The target was methylated-DNA--protein-cysteine methyltransferase.

Target sequence: MTNFTEQVLGIIKSIPYGTVMTYGQISTYAGNPRGARQVSRILSSMSKKYGLPWHRVINSKGGISLSGEPGFIQGDLLSSEGVQVENKRINLKDYQHFLD

Starting nanobody, numbered sequentially along the chain: EVQLVESGGGVVQPGGSLRLSCAASGSTISRYIGYWYRQAAGIERELIATIFSSSFTVYVDSVKGRFTISRDNSENTMYLQMNSLRAEDTGLYYCAATLIRSREQPLYWGQGTLVTVSS

The two are predicted to dock like this:
Amino acid sequence: MTNFTEQVLGIIKSIPYGTVMTYGQISTYAGNPRGARQVSRILSSMSKKYGLPWHRVINSKGGISLSGEPGFIQGDLLSSEGVQVENKRINLKDYQHFLD
Amino acid sequence: EVQLVESGGGVVQPGGSLRLSCAASGSTISRYIGYWYRQAAGIERELIATIFSSSFTVYVDSVKGRFTISRDNSENTMYLQMNSLRAEDTGLYYCAATLIRSREQPLYWGQGTLVTVSS
């Protein structure tokens, strides 16, 4: 496992209930601002194994980018945590978590 | 935006120690996640240490137990203490930082400081 992957896993596990982070935010926190696609790949390949709160990761526009059933599941999971989801969008001003 | 300037690089024998400094100006270092990277000749720049807000640090395996990232908010400076240095640690060392609270989180970079470990 690469150093980038280890940091990404740790950052994603740290996202609190009822909050979100963006792919780009996570990749930058992990030291590679250009690594958003790799964050997406880590989520798709490792979420089940590591029990990641994958549903708390959204795109930079506040949107759920997953299509079909996975996207509906993500929206439902976020709503169950009290996150307001409207038209597959979340208001980042209200819900984005920062590591401060 | 923050400007970063490294210092403290030099020539040291194997087993020796160096402390690198990364002086920040234009903004308060505590608003940032801090990083140290290194780059050996012919190799891509490698992230080796990270300091998240004040109390959490992450290291690559090759430097764990030998290197310590820290910062002093009163001096607005981040540090890398390097102990038990090896020839493989030779390279250009860069500090970098990104704002904790930013939607777009570019890395800000220092110019680099050279560390040479040789007998």
């Amino acid at each position: 496992m690469t150093n980038f992957t280890e940091q990404v896993l740790g950052i994603i596990k740290s996202i609190p209930y009822g909050t979100v982070m963006t792919y780009g935010q996570i990749s930058t926190y992990a030291g590679n601002p250009r690594g958003a696609r790799q964050v997406s790949r880590i989520l798709s390949s490792m979420s089940k194994k590591y029990g990641l709160p994958w549903h708390r990761v959204i795109n930079s526009k506040g949107g759920i980018s997953l299509s079909g059933e996975p996207g509906f599941i993500q929206g439902d999971l976020l709503s169950s945590e009290g996150v307001q989801v409207e038209n597959k969008r979340i208001n980042l001003k209200d819900y984005q978590h920062f590591l401060d | 935006e923050v400007q970063l300037v490294e210092s403290g690089g030099g020539v040291v024998q194997p087993g020796g120690s160096l402390r690198l400094s990364c002086a920040a100006s234009g903004s308060t270092i505590s608003r940032y996640i801090g990083y140290w990277y290194r780059q050996a000749a012919g190799i891509e720049r490698e992230l080796i240490a990270t300091i998240f807000s004040s109390s959490f640090t992450v290291y690559v395996d090759s430097v764990k137990g030998r290197f310590t990232i820290s910062r002093d908010n009163s001096e607005n400076t981040m540090y890398l203490q390097m102990n038990s240095l090896r020839a493989e640690d030779t390279g250009l060392y860069y500090c970098a930082a990104t704002l904790i609270r930013s939607r777009e989180q570019p890395l800000y970079w220092g110019q680099g400081t050279l560390v040479t470990v040789s007998s």

All structures and binding effects here were computed, not measured.

The first mutant, Y35T+T50Q+Q105V, was predicted to bind worse than the starting nanobody. In that parent, Y35 in CDR1 hydrogen-bonded to the backbone of target T28 and Y29 and lay against target Y29 and G31. T50 in CDR2 hydrogen-bonded to target Q7, while Q105 in CDR3 only grazed target T28 and P33. The mutant could not be placed reliably on the target. Threonine was probably too short to replace the tyrosine, but any of the swaps could have contributed.

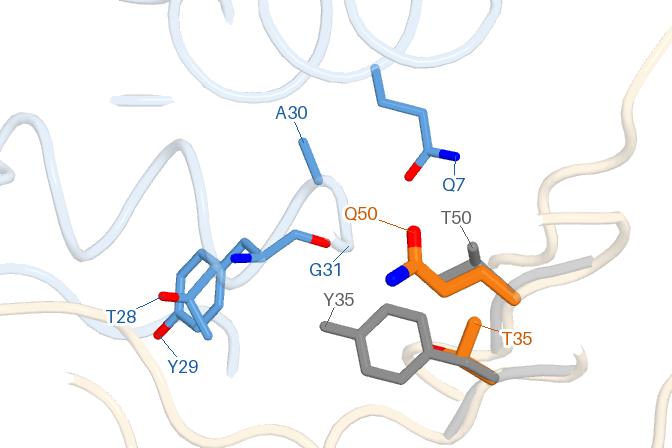
Y35T and T50Q laid onto the parent's pose near target Q7, T28, Y29 and G31, with old side chains gray, new ones orange and target residues blue. In every panel, a dashed line is a polar contact in that particular model; a bond that most other predictions lack is treated as absent in the text.

With R101G, predicted binding was weaker. The parent's CDR3 arginine rested against target F98 and D100 and formed a salt bridge with D100. No dependable binding mode emerged for the mutant, but glycine has no side chain to supply either the charge or the packing, and it may also have loosened the loop.

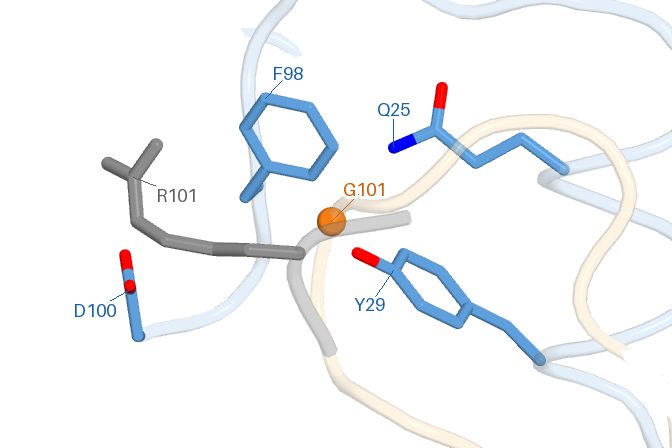
R101G superimposed on the parent's pose, with target Q25, Y29, F98 and D100.

Y35A+R101K+R103T was also expected to be a weaker binder. It removed the tyrosine that gripped the target backbone, shortened the residue paired with target D100, and replaced CDR3's R103, which had hydrogen-bonded to the backbone of target S60. Lysine kept the positive charge, but the modelled complex was too uncertain to show whether the salt bridge survived or which swap mattered most.

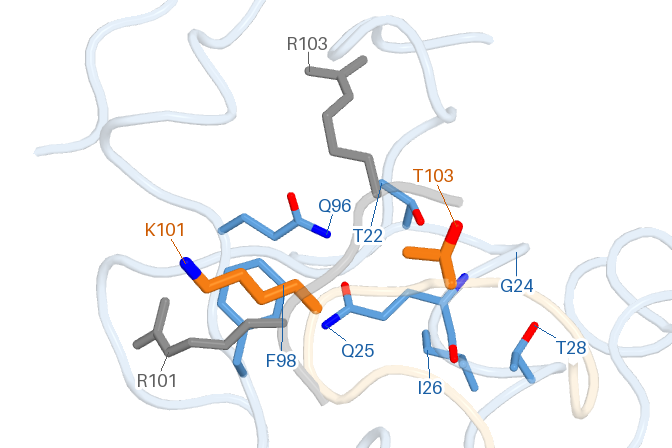
R103T and R101K overlaid on the parent's pose, near target T22, Q25, T28, Q96 and F98.

The CDR3 mutant L99N+I100V+Q105L gave weaker predicted binding. In the parent, binder I100 made a hydrogen bond from its backbone to target Y29 and sat against target F98, L99 and D100. The binder's own L99 had no consistent target contact, and Q105 was peripheral. The mutant's placement was unresolved, so the cause stayed open. Less packing at position 100 and a change in loop shape were both possible.

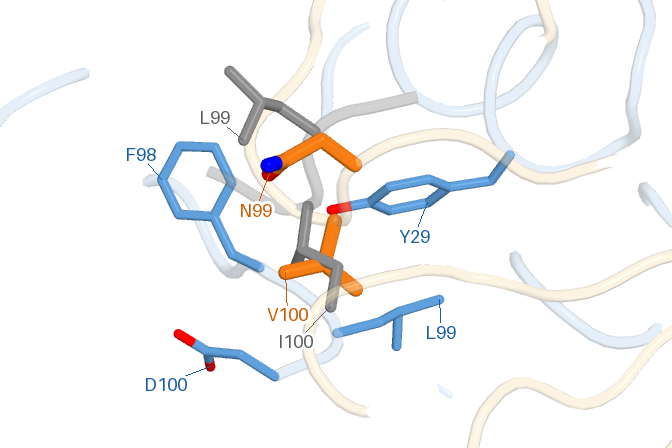
Binder swaps I100V and L99N beside target Y29, F98, L99 and D100.

I33Y, a single swap in CDR1, was predicted to bind worse. The isoleucine had made a hydrophobic contact with target Y29. Two tyrosines can pack well together, but this mutant yielded no trustworthy complex, which suggested that the longer, rigid side chain did not fit the available space.

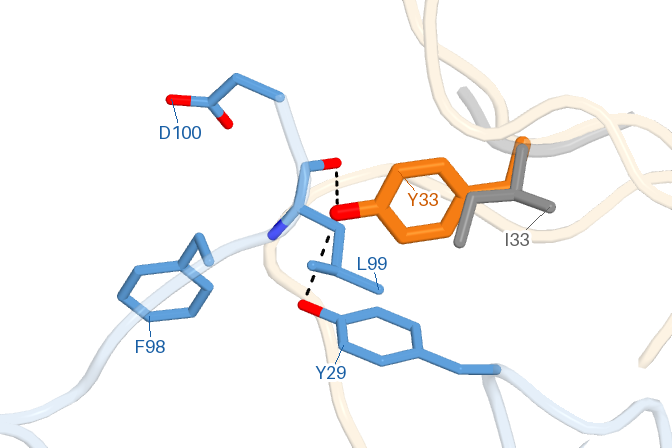
I33Y with target Y29, F98, L99 and D100.

Predicted binding was weaker for S53H as well. This CDR2 serine had no lasting contact with the target, and the mutant's position on the target was uncertain, so the contacts did not explain the result. A bulky imidazole might have crowded the loop or the target's nearby C-terminus.

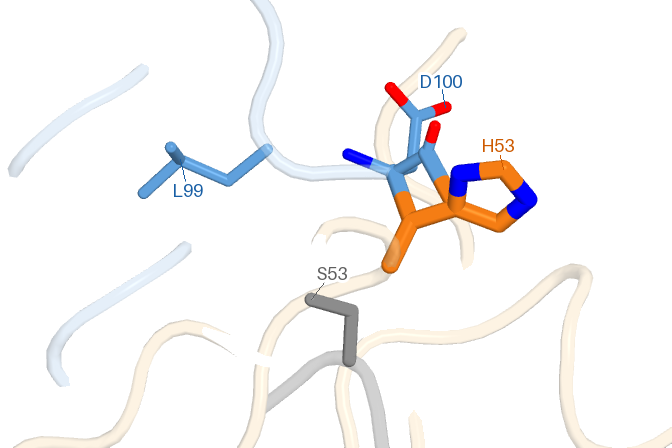
S53H near target L99 and D100.

R101L was expected to be a weaker binder than the parent. Leucine offered a hydrophobic surface that could in principle meet target F98, but nothing to pair with the carboxylate of target D100. As with glycine, no reliable complex was obtained, so nonpolar bulk alone seemed a poor substitute for arginine.

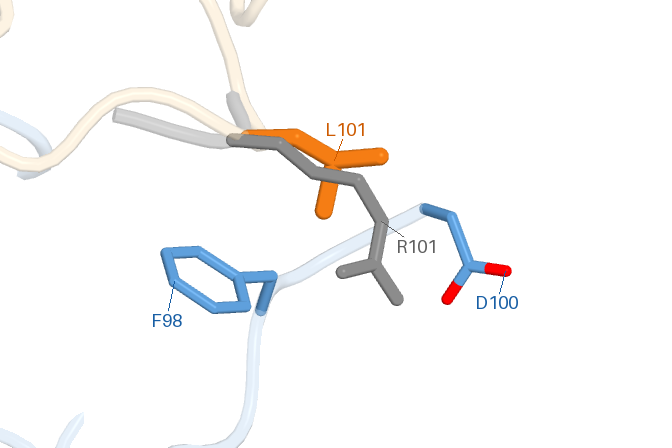
R101L next to target F98 and D100.

Y35T+Q105H+L107Q was predicted to bind worse. Besides removing the Y35 ring and hydroxyl and altering the marginal Q105, it put a polar amide in place of CDR3's L107, which had leaned on target P33. Leucine generally suits a nonpolar proline ring better than glutamine does. However, the mutant's contacts could not be established, and losing Y35 might have been enough by itself.

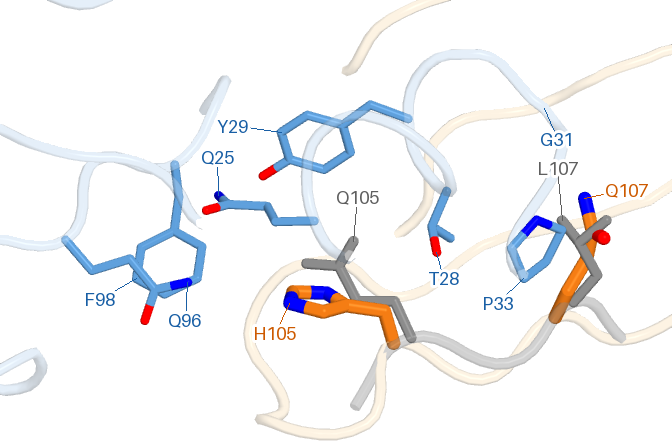
Q105H and L107Q mapped onto the parent's pose, near target Q25, T28, G31 and P33.

R101V likewise made predicted binding weaker, and left no well-defined complex. Valine is short, branched and neutral, whereas the arginine had reached target F98 and D100. With glycine, leucine and valine all faring worse, the simplest inference was that this position needed arginine's charge, its reach, or both.

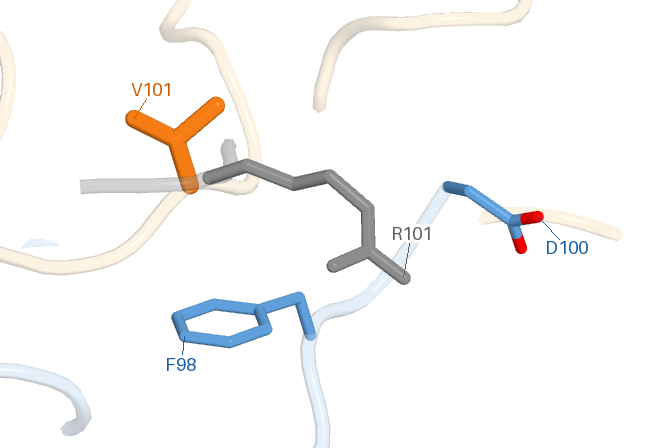
R101V alongside target F98 and D100.

For F52M+S53L+T98S, predicted binding was weaker. In the parent, F52 in CDR2 nestled among target I11, Y29 and L99, T98 in CDR3 touched target T28, and S53 had no regular partner. The mutant could not be positioned with any certainty. Trading a flat ring for a flexible chain, enlarging residue 53 and removing threonine's methyl group were all plausible costs that could not be separated.

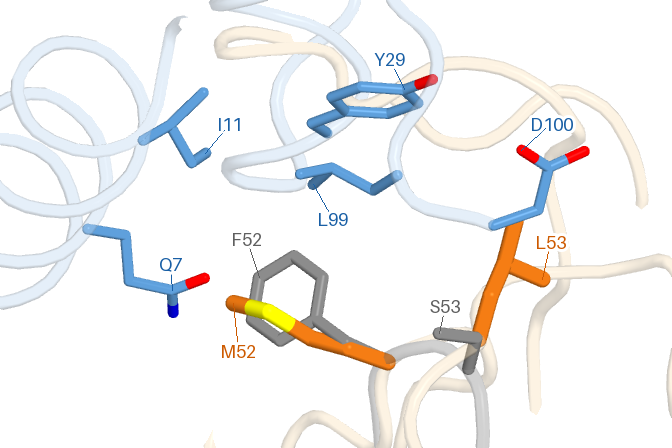
F52M and S53L set onto the parent's pose, with target Q7, I11, Y29, L99 and D100.

R103Q was predicted to bind better and became the new parent. Where arginine had hydrogen-bonded to the backbone of target S60, glutamine bonded to target T22 and the backbone of target Q25, and also lay against Q25. The backbone of neighbouring binder E104 gained a hydrogen bond to target T28. A shorter amide, able to both donate and accept hydrogen bonds, may have let this part of CDR3 settle against the target.

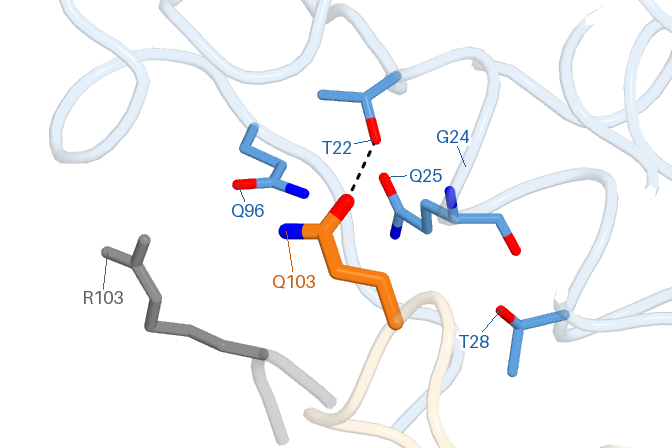
R103Q with the old binder laid onto the new pose, near target T22, G24, Q25, T28 and Q96.

On this parent, I100V left predicted binding about the same and was not kept. Valine preserved both the backbone hydrogen bond to target Y29 and the packing against target L99 and D100. Isoleucine's extra carbon apparently added little here.

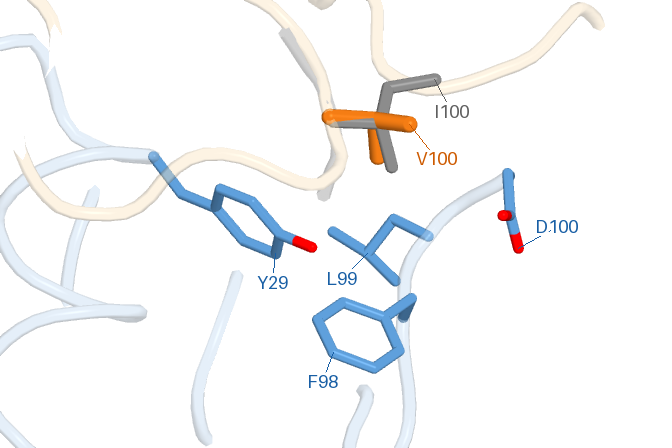
I100V among target Y29, F98, L99 and D100.

Y35N was expected to be a far weaker binder, and no credible bound arrangement was found. This swap isolated the tyrosine, which had hydrogen-bonded to the backbone of target T28 and Y29 while its ring met target Y29 and G31. Asparagine can form hydrogen bonds too, but it presumably could neither span the same distance nor cover the same surface.

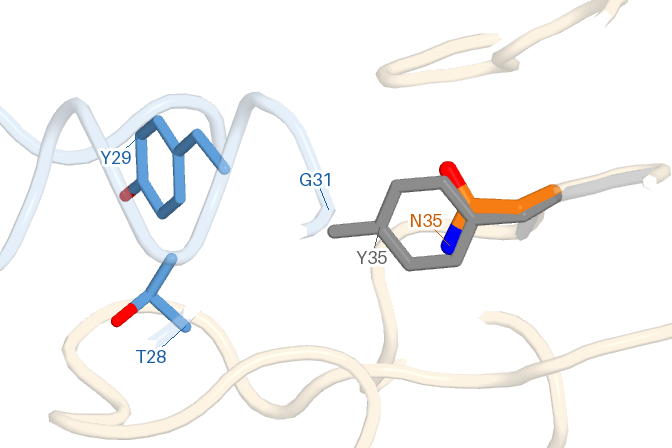
Y35N placed on the parent's pose beside target T28, Y29 and G31.

With G34L in CDR1, predicted binding was stronger, and this mutant took over as the parent. Neither glycine nor leucine made persistent contact with the target, so the effect looked indirect. Binder L47 gained contact with target A30, and binder S53 and S54 gained hydrogen bonds to the backbone of target D100. Meanwhile, the hydrogen bonds from binder Y35 and I100 to target Y29 dropped out, as did the contact between binder F52 and target I11. Leucine may have filled space within the nanobody and shifted how its loops were presented.

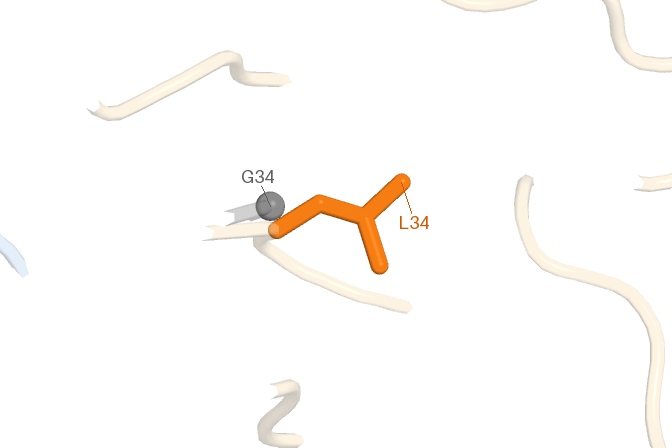
G34L in the binder, with no target residue close enough to be drawn.

T98L was predicted to bind better still and was carried forward. In the parent, threonine only brushed target T28, whereas leucine packed against it, probably because of its longer nonpolar side chain. Binder Y35 regained its hydrogen bond to the backbone of target Y29, and binder S54 switched its backbone partner from target D100 to L99. Framework Y37 lost its bond to the backbone of target G31.

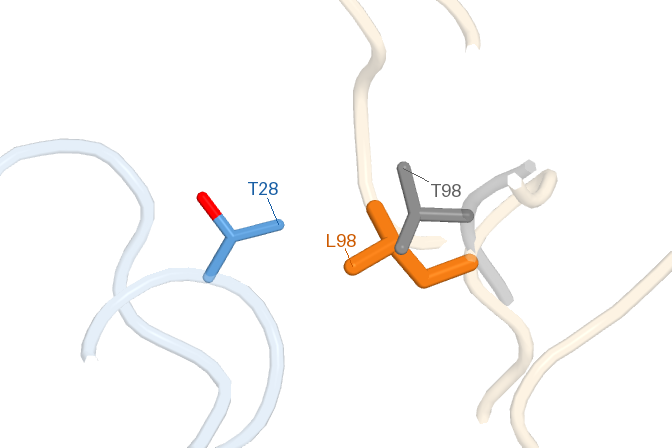
T98L beside target T28.

F52I made predicted binding weaker. Isoleucine still met target Y29 and L99 and picked up D100, but it missed target I11, which the phenylalanine reached in this parent. Binder S53 gained a bond to the backbone of target L99, and binder L98 a contact with target P33. Against that, binder Y35, E46 and S54 lost hydrogen bonds to target Y29, N3 and L99, respectively. The aromatic ring seemed to fill this hydrophobic patch better and help seat the rest of the interface.

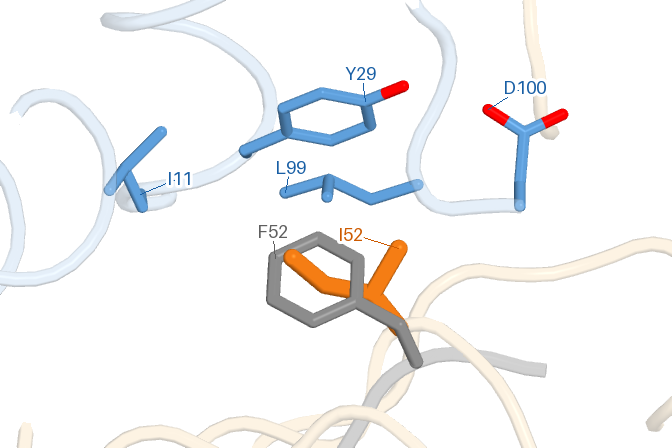
F52I with target I11, Y29, L99 and D100.

Y59H+I100V+Q103R was expected to be a stronger binder and became the parent. In CDR2, residue 59 only skimmed target Q7 as either tyrosine or histidine. Binder V100 kept the contact with target D100 and added target T28, and binder S54 gained packing against target L99. Residue 103 had no stable contact before or after, so glutamine's earlier bonds had already gone when it reverted to arginine. Since I100V alone had been neutral on an earlier parent, the gain could not be assigned to it or to either other swap.

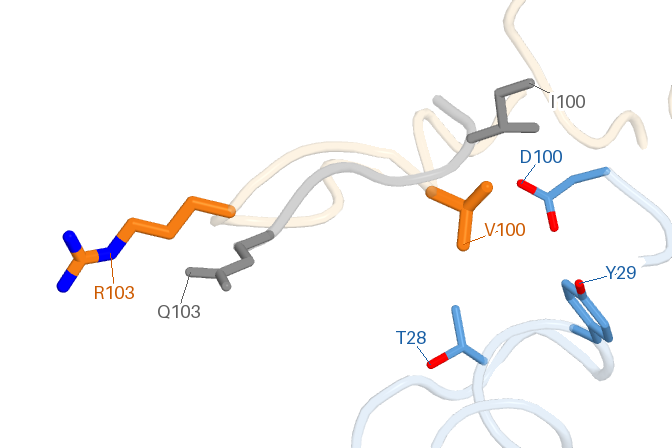
I100V and Q103R with target T28, Y29 and D100.

Y35M was predicted to bind worse. Tyrosine had bonded to the backbone of target T28 and Y29 and rested on target G31, whereas methionine kept only a glancing contact with G31. Binder Q105 gained contact with target P33, evidently without compensating. Together with Y35N, this suggested that neither a polar group nor hydrophobic length was enough alone, and that tyrosine's rigid ring held its hydroxyl where the target backbone could use it.

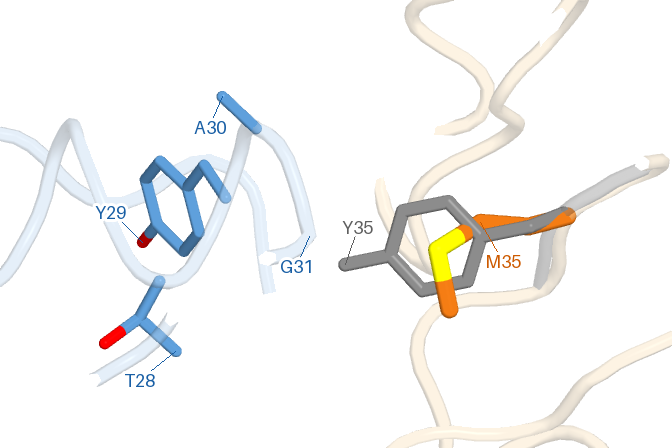
Y35M near target T28, Y29, A30 and G31.

The best design overall was therefore G34L+Y59H+T98L+I100V relative to the start, with position 103 back to arginine. It was predicted to bind far better than the starting nanobody, and its interface was modelled with confidence.

Final sequence: EVQLVESGGGVVQPGGSLRLSCAASGSTISRYILYWYRQAAGIERELIATIFSSSFTVHVDSVKGRFTISRDNSENTMYLQMNSLRAEDTGLYYCAALLVRSREQPLYWGQGTLVTVSS

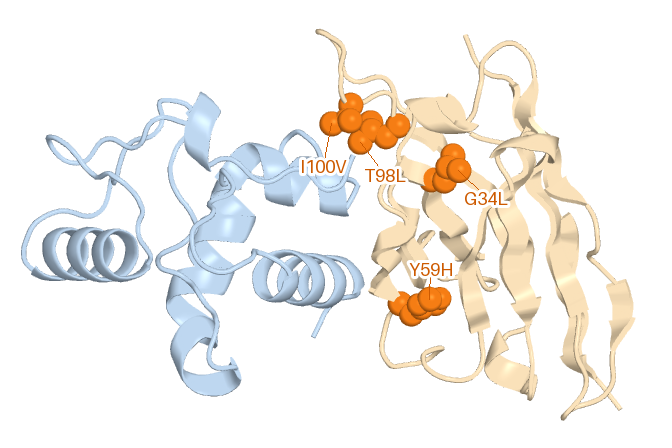
The whole final complex, with the target pale blue, the binder pale orange and the side chains that differ from the start as orange spheres.

For this target, the predictions favored a binder with tyrosine at 35 to bond to the backbone of target T28 and Y29, phenylalanine at 52 to cover target I11, Y29 and L99, and arginine at 101 to pair with target D100. Around these, they favored aliphatic side chains: isoleucine at 33 against target Y29, leucine at 98 against target T28, valine or isoleucine at 100, and leucine at 34 as apparent indirect support. The best design also had hydrogen bonds from binder E46, T50 and S54 to target N3, Q7 and L99, respectively, although none of those positions was varied alone. The preference at binder position 103 seemed to depend on the surrounding sequence. The swaps to avoid were those that removed the ring at 35 or 52, put an uncharged residue at 101, or introduced a bulky ring at 33 or 53.